User: A tryptophan sits in a loop of the target, just ahead of a helix that begins with proline. The protein is thioredoxin domain-containing protein 17 from Anoplura, possibly just one domain of it.

The target sequence is: MITHHKVDGYENFLKLLGIIDCKGTVILYFCGSPNPVGLSWNPKCNRSGPIVHSVLKKNERKNFHFVHVGVGTYNEWNDPFCPFKTHKDIQLKHLPTIIYWRKPTRLCGTECCDQEKVNQMIENLP

The starting minibinder is: QETLEQIRIDKRTNRRRARRQARKIRRKLKKAEKGSPEWKALMKELRNHETLYKHQRLFLAKERRKVLKRLQ

How do they meet?

Reply: Two binder helices lie against that stretch, with the second also reaching the target's Y74. All structures and changes in binding here come from computation, not measurement. Mutations always refer to the binder, and each variant is built on and compared with the current lead, initially the starting design.

User: What does H55Q+E63R do? On the second helix, H55 rests against the target's Y74, and E63 forms a salt bridge with its K44.

Reply: The pair is predicted to be very harmful, and no reliable bound structure emerges. Arginine probably repels K44, while glutamine removes a ring beside Y74. Either could be responsible.

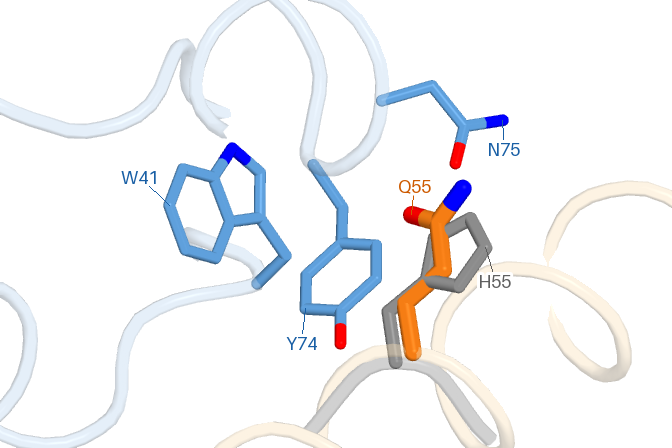
H55Q overlaid on the earlier pose near target W41, Y74 and N75, with the old side chain gray, the new one orange and target residues blue. Throughout, dashed lines are the polar contacts of just the one model drawn; the description keeps to bonds found in a majority of the models.

User: And L60M+E63V? Nearby L60 leans on the target's P43, while E63 pairs with K44.

Reply: This is a much poorer predicted binder, with no dependable placement on the target. Valine cannot form the salt bridge, and flexible methionine may fit the proline less well.

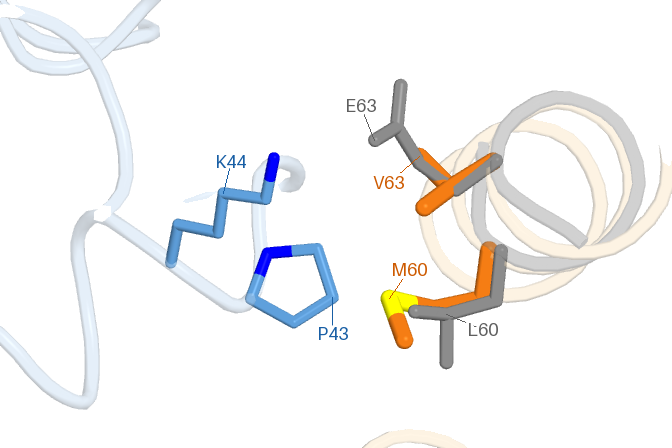
L60M+E63V overlaid on the earlier pose beside target P43 and K44.

User: What about Q6D+H55W? Q6, on the first helix, touches the target's R47, and H55 meets Y74.

Reply: These mutations are predicted to be harmless but bring no gain, so the lead stays. W55 keeps the Y74 contact, suggesting room for a larger ring, and D6 touches the target's T110. Among other shifts, binder D10 replaces E63 as the salt-bridge partner of K44, which may cushion the change.

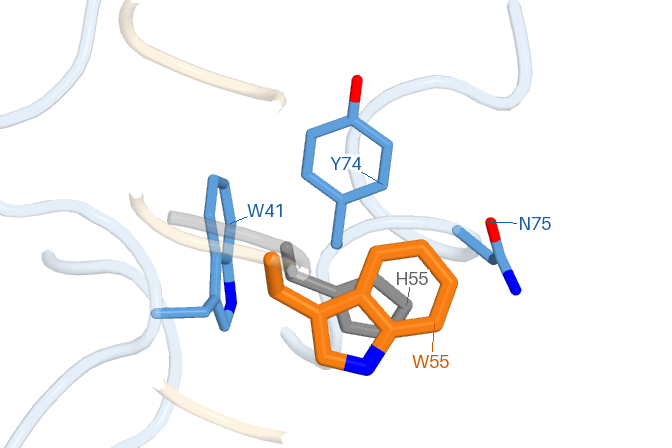
H55W with target W41, Y74 and N75.

User: How does L52M+E63R fare? L52, on the second helix, nestles against the target's L39 and W41, and E63 bridges to K44.

Reply: It underperforms badly in silico. The binder adopts a different pose, with M52 against the target's Y10 and P83, and R63 grazing its P80 and F81. Repulsion from K44 is again plausible, though the methionine may contribute.

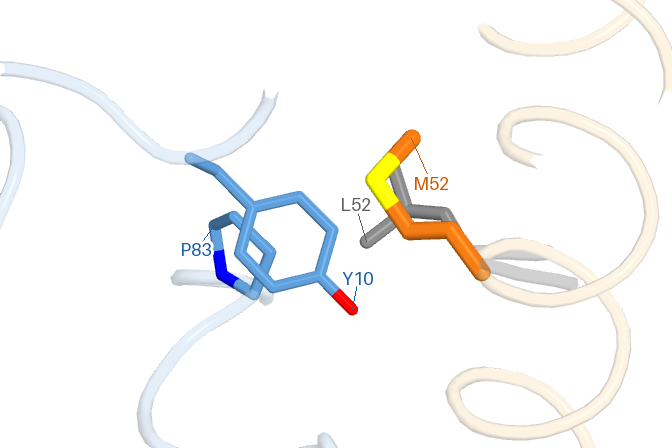
L52M near target Y10 and P83, with the old binder overlaid on the new pose.

User: What happens with H49N+L52T+Y53W, all on the second helix? H49 skims the target's N35 and V37, L52 contacts L39 and W41, and Y53 has no regular partner.

Reply: The combination is predicted to strengthen binding and becomes the current lead. T52 hydrogen-bonds to the target's N35, while neither N49 nor W53 holds a lasting contact. A small polar side chain may suit this loop, but the credit cannot be assigned to any one mutation.

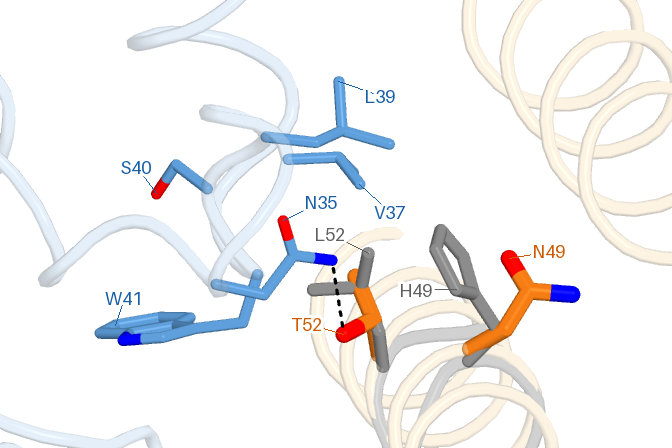
L52T+H49N with target N35, V37, L39, S40 and W41.

User: And E2N+Q6Y+L60T? In this lead, E2 near the binder's tip touches the target's K44 and T110 and forms a salt bridge with R47. Q6 also meets R47, and L60 meets P43.

Reply: They are expected to reduce affinity sharply, and the binder's position becomes uncertain. Losing a negative charge, adding bulk beside R47 and shrinking a nonpolar contact with P43 could each matter.

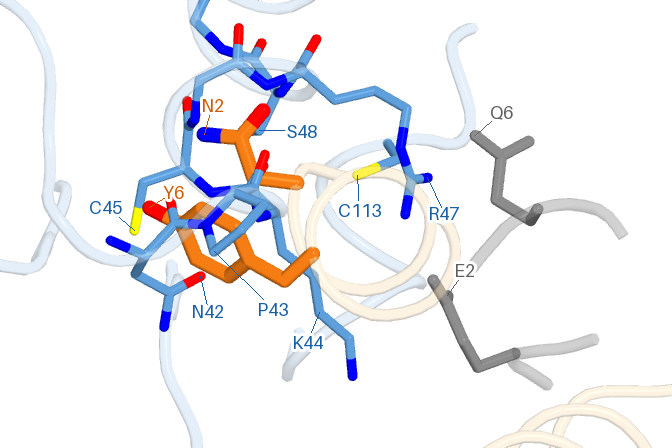
Q6Y+E2N overlaid on the earlier pose near target P43, K44, N46 and R47.

User: What does A18T+N48S do? A18, on the first helix, has no stable target contact, and N48, on the second, brushes the target's P36.

Reply: This variant outperforms the current lead in silico and replaces it. T18 grazes the target's L39, and S48 lightly meets N35 and P36. Elsewhere, binder N14 gains contact with P43 and a hydrogen bond to N46, and binder Q21 reaches V37, although binder K62 loses its hydrogen bond to the target's N78. The first helix may be seating better, an indirect effect of either mutation or both.

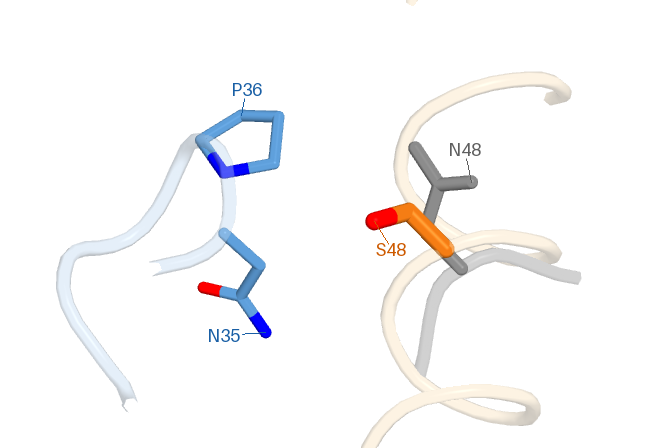
N48S beside target N35 and P36.

User: How about D10E+S48A+F59G? D10 touches the target's P43 and forms a salt bridge with R47, S48 skims N35 and P36, and F59 covers N42, P43 and K44.

Reply: Binding is predicted to weaken greatly, with no trustworthy complex. F59G is the likeliest culprit, since glycine removes the aromatic ring and tends to destabilize helices, but the other mutations cannot be cleared.

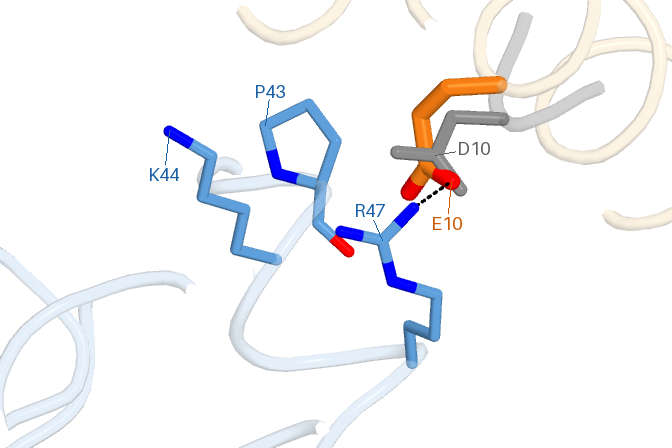
D10E with target P43, K44 and R47.

User: What of S48I+L58V? S48 only brushes the target's N35 and P36, and L58, on the second helix, lies against Y74.

Reply: Predicted binding is essentially unchanged, and the lead stands. I48 makes the same faint contacts, while the shorter V58 only just reaches Y74. Both positions seem peripheral enough to tolerate these swaps.

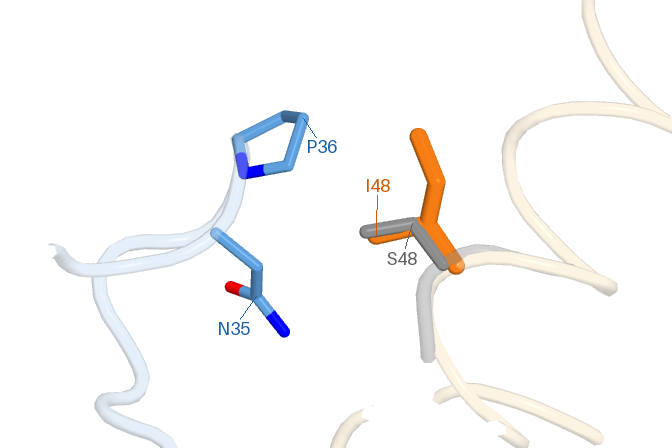
S48I beside target N35 and P36.

User: And Q56E+E63V? Q56, on the second helix, hydrogen-bonds to the backbone of the target's S40 and rests against W41 and P43. E63 pairs with K44.

Reply: The result is a far poorer predicted binder whose docking is unresolved. Glutamate keeps glutamine's shape but cannot donate a hydrogen bond, and its charge may be costly in that snug spot. The simultaneous loss of the salt bridge clouds the cause.

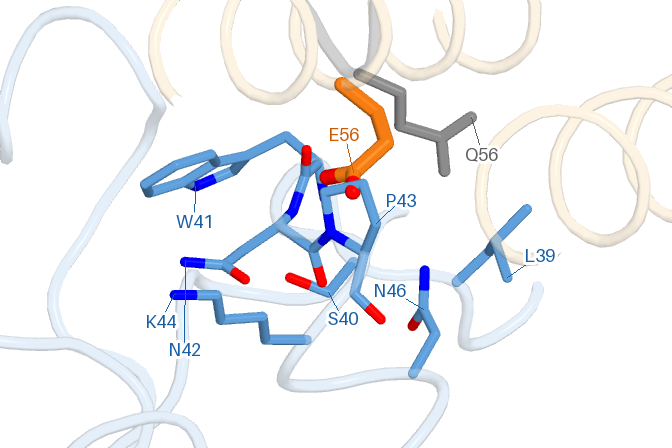
Q56E overlaid on the earlier pose near target S40, W41 and P43.

User: What happens with T18V+E45L? T18 grazes the target's L39, and E45, on the second helix, contacts P36.

Reply: The pair is predicted to be harmless, without displacing the lead. V18 still grazes L39, and L45 touches both P36 and V37. Neither the threonine hydroxyl nor the glutamate charge appears essential here.

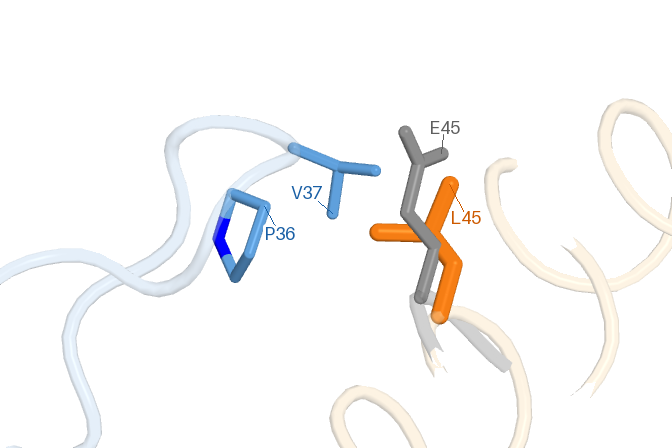
E45L with target P36 and V37.

User: How does Q6Y+T52Q+Q56Y fare? Q6 meets the target's R47, T52 hydrogen-bonds to N35, and Q56 bonds to the S40 backbone beside W41 and P43.

Reply: A large drop in affinity is expected, and no convincing bound arrangement appears. Every replacement is larger, so crowding is a reasonable guess, especially where Q56 fits against the loop.

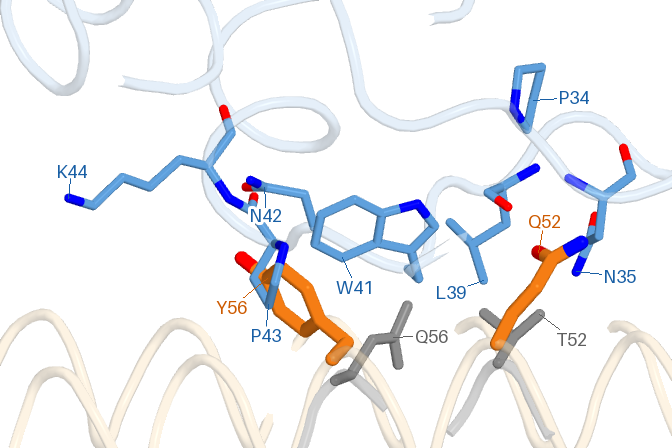
Q56Y+T52Q overlaid on the earlier pose near target N35, L39, W41 and P43.

User: And Q21L+L58V? Q21, on the first helix, touches the target's V37, and L58 touches Y74.

Reply: The variant performs about as well in silico, so the lead is retained. L21 contacts both V37 and L39, and V58 stays against Y74. Leucine suits those nonpolar neighbours chemically, yet the added contact brings no evident gain.

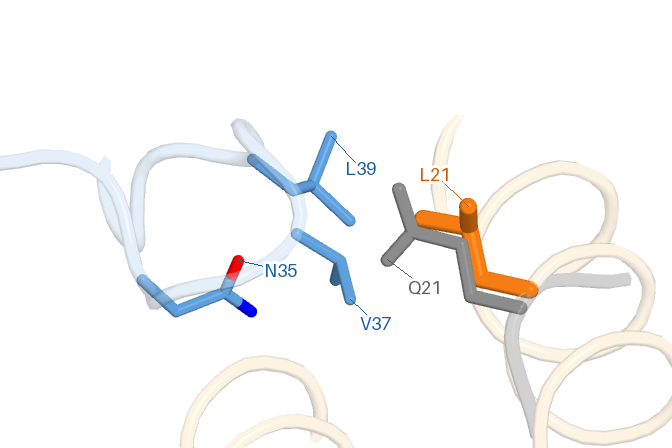
Q21L with target N35, V37 and L39.

User: What about N14V+F59H+E63D? N14, on the first helix, touches the target's P43 and hydrogen-bonds to N46. F59 covers N42, P43 and K44, and E63 bridges to K44.

Reply: Together they are predicted to be harmful. V14 keeps P43 but loses the hydrogen bond. H59 contacts W41, N42 and P43 and hydrogen-bonds to N42, while D63 preserves the salt bridge. Binder K62 regains its bond to N78, but binder E2 slips off K44 and T110. The new bonds may not repay losing the N46 bond and phenylalanine's nonpolar face.

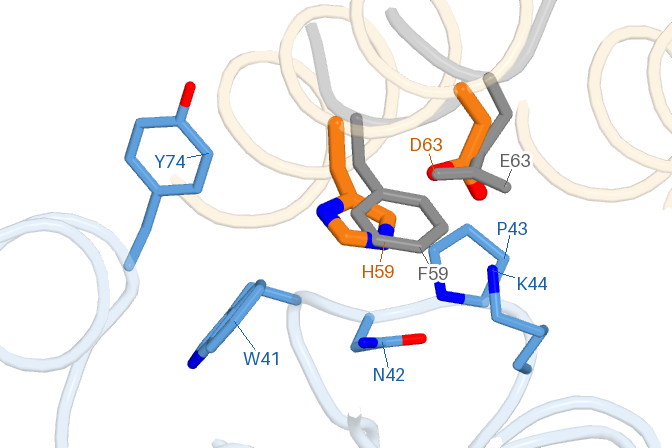
F59H+E63D with target W41, N42, P43, K44 and Y74.

User: What does N49D+T52S do? In the current lead, N49 lightly touches the target's N35, and T52 hydrogen-bonds to it.

Reply: It is predicted to weaken binding severely. D49 skims N35, V37 and L39, and S52 loses the hydrogen bond, only brushing N35, L39, S40 and W41. Binder R17 gains a bond to the target's N46 backbone. Threonine's methyl group may help position its hydroxyl, or the new charge may suit this partly nonpolar loop poorly.

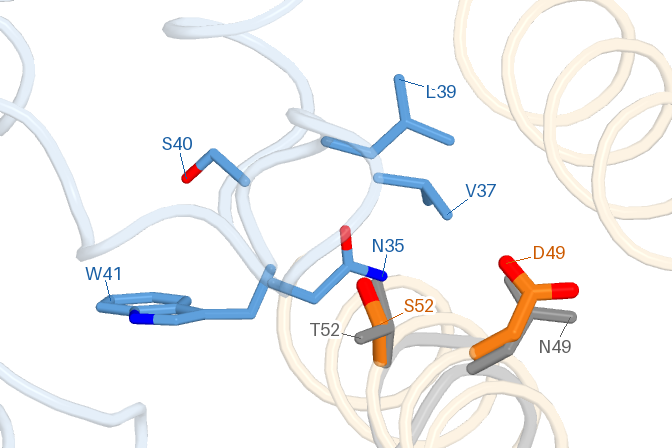
T52S+N49D with target N35, V37, L39, S40 and W41.

User: And N14Q+Q56H+L58Y? N14 bonds to the target's N46 beside P43, Q56 bonds to the S40 backbone beside W41 and P43, and L58 meets Y74.

Reply: This variant underperforms in silico. Yet Q14 and H56 keep those interactions, H56 adds a hydrogen bond to N46, and Y58 still meets Y74. The contacts do not explain the decline.

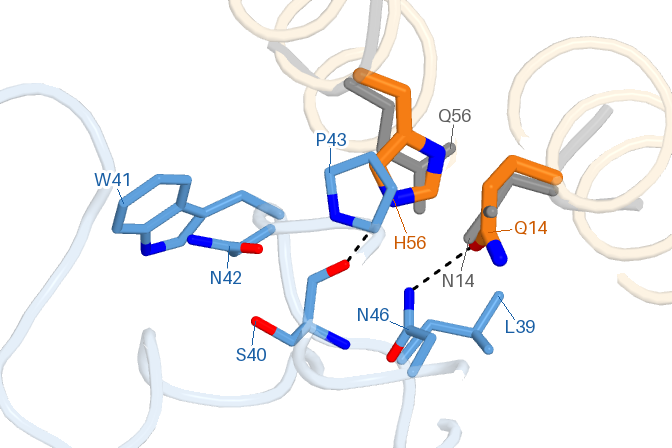
Q56H+N14Q with target S40, W41, P43 and N46.

User: How about F59I+L60E? F59 lies across the target's N42, P43 and K44, and L60 leans on P43.

Reply: These mutations are expected to reduce affinity. I59 now meets W41, P43 and Y74, and E60 has no persistent partner. Thinner nonpolar cover over the proline is a likely cause.

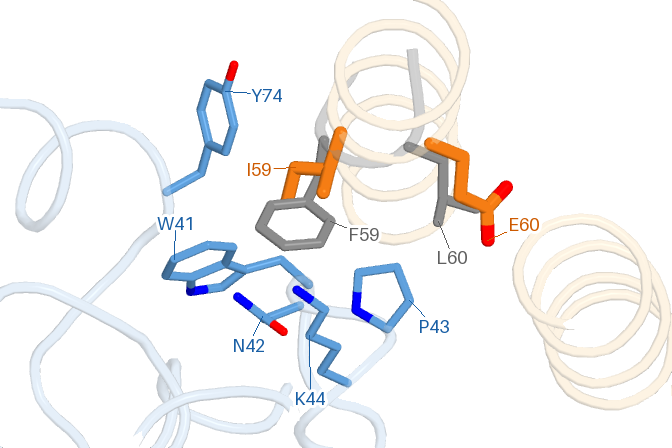
F59I+L60E with target W41, N42, P43, K44 and Y74.

User: Which design is best overall?

Reply: The best predicted binder carries H49N+L52T+Y53W and A18T+N48S, and its interface is modelled with confidence.

Its sequence is: QETLEQIRIDKRTNRRRTRRQARKIRRKLKKAEKGSPEWKALMKELRSNETTWKHQRLFLAKERRKVLKRLQ

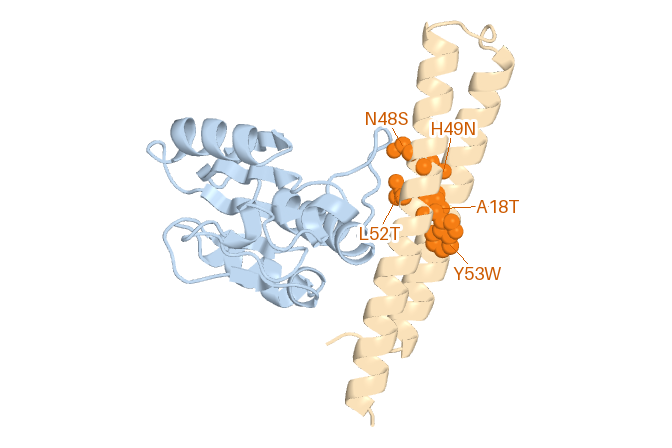
The whole final complex, with the target pale blue, the binder pale orange and side chains that differ from the start as orange spheres.

User: So what does this target want from a binder?

Reply: The predictions favor close cover of the target's W41 and P43, with binder Q56 bonding to the S40 backbone and nonpolar F59 and L60 against the proline. They favor acidic side chains at binder positions 2, 10 and 63, facing the target's R47 and K44. Small polar residues complete the fit, with binder T52 bonding to N35 and binder N14 to N46. Against the target's Y74, binder position 55 accepts histidine or tryptophan, and 58 leucine or valine. Binder positions 18, 21, 45 and 48 tolerate nonpolar swaps without predicted gain.

The predictions argue against arginine or valine at binder position 63, tyrosine at 6, replacing Q56, F59 or L60, and pairing D49 with S52. Because every variant combines mutations, these preferences for individual positions remain inferences.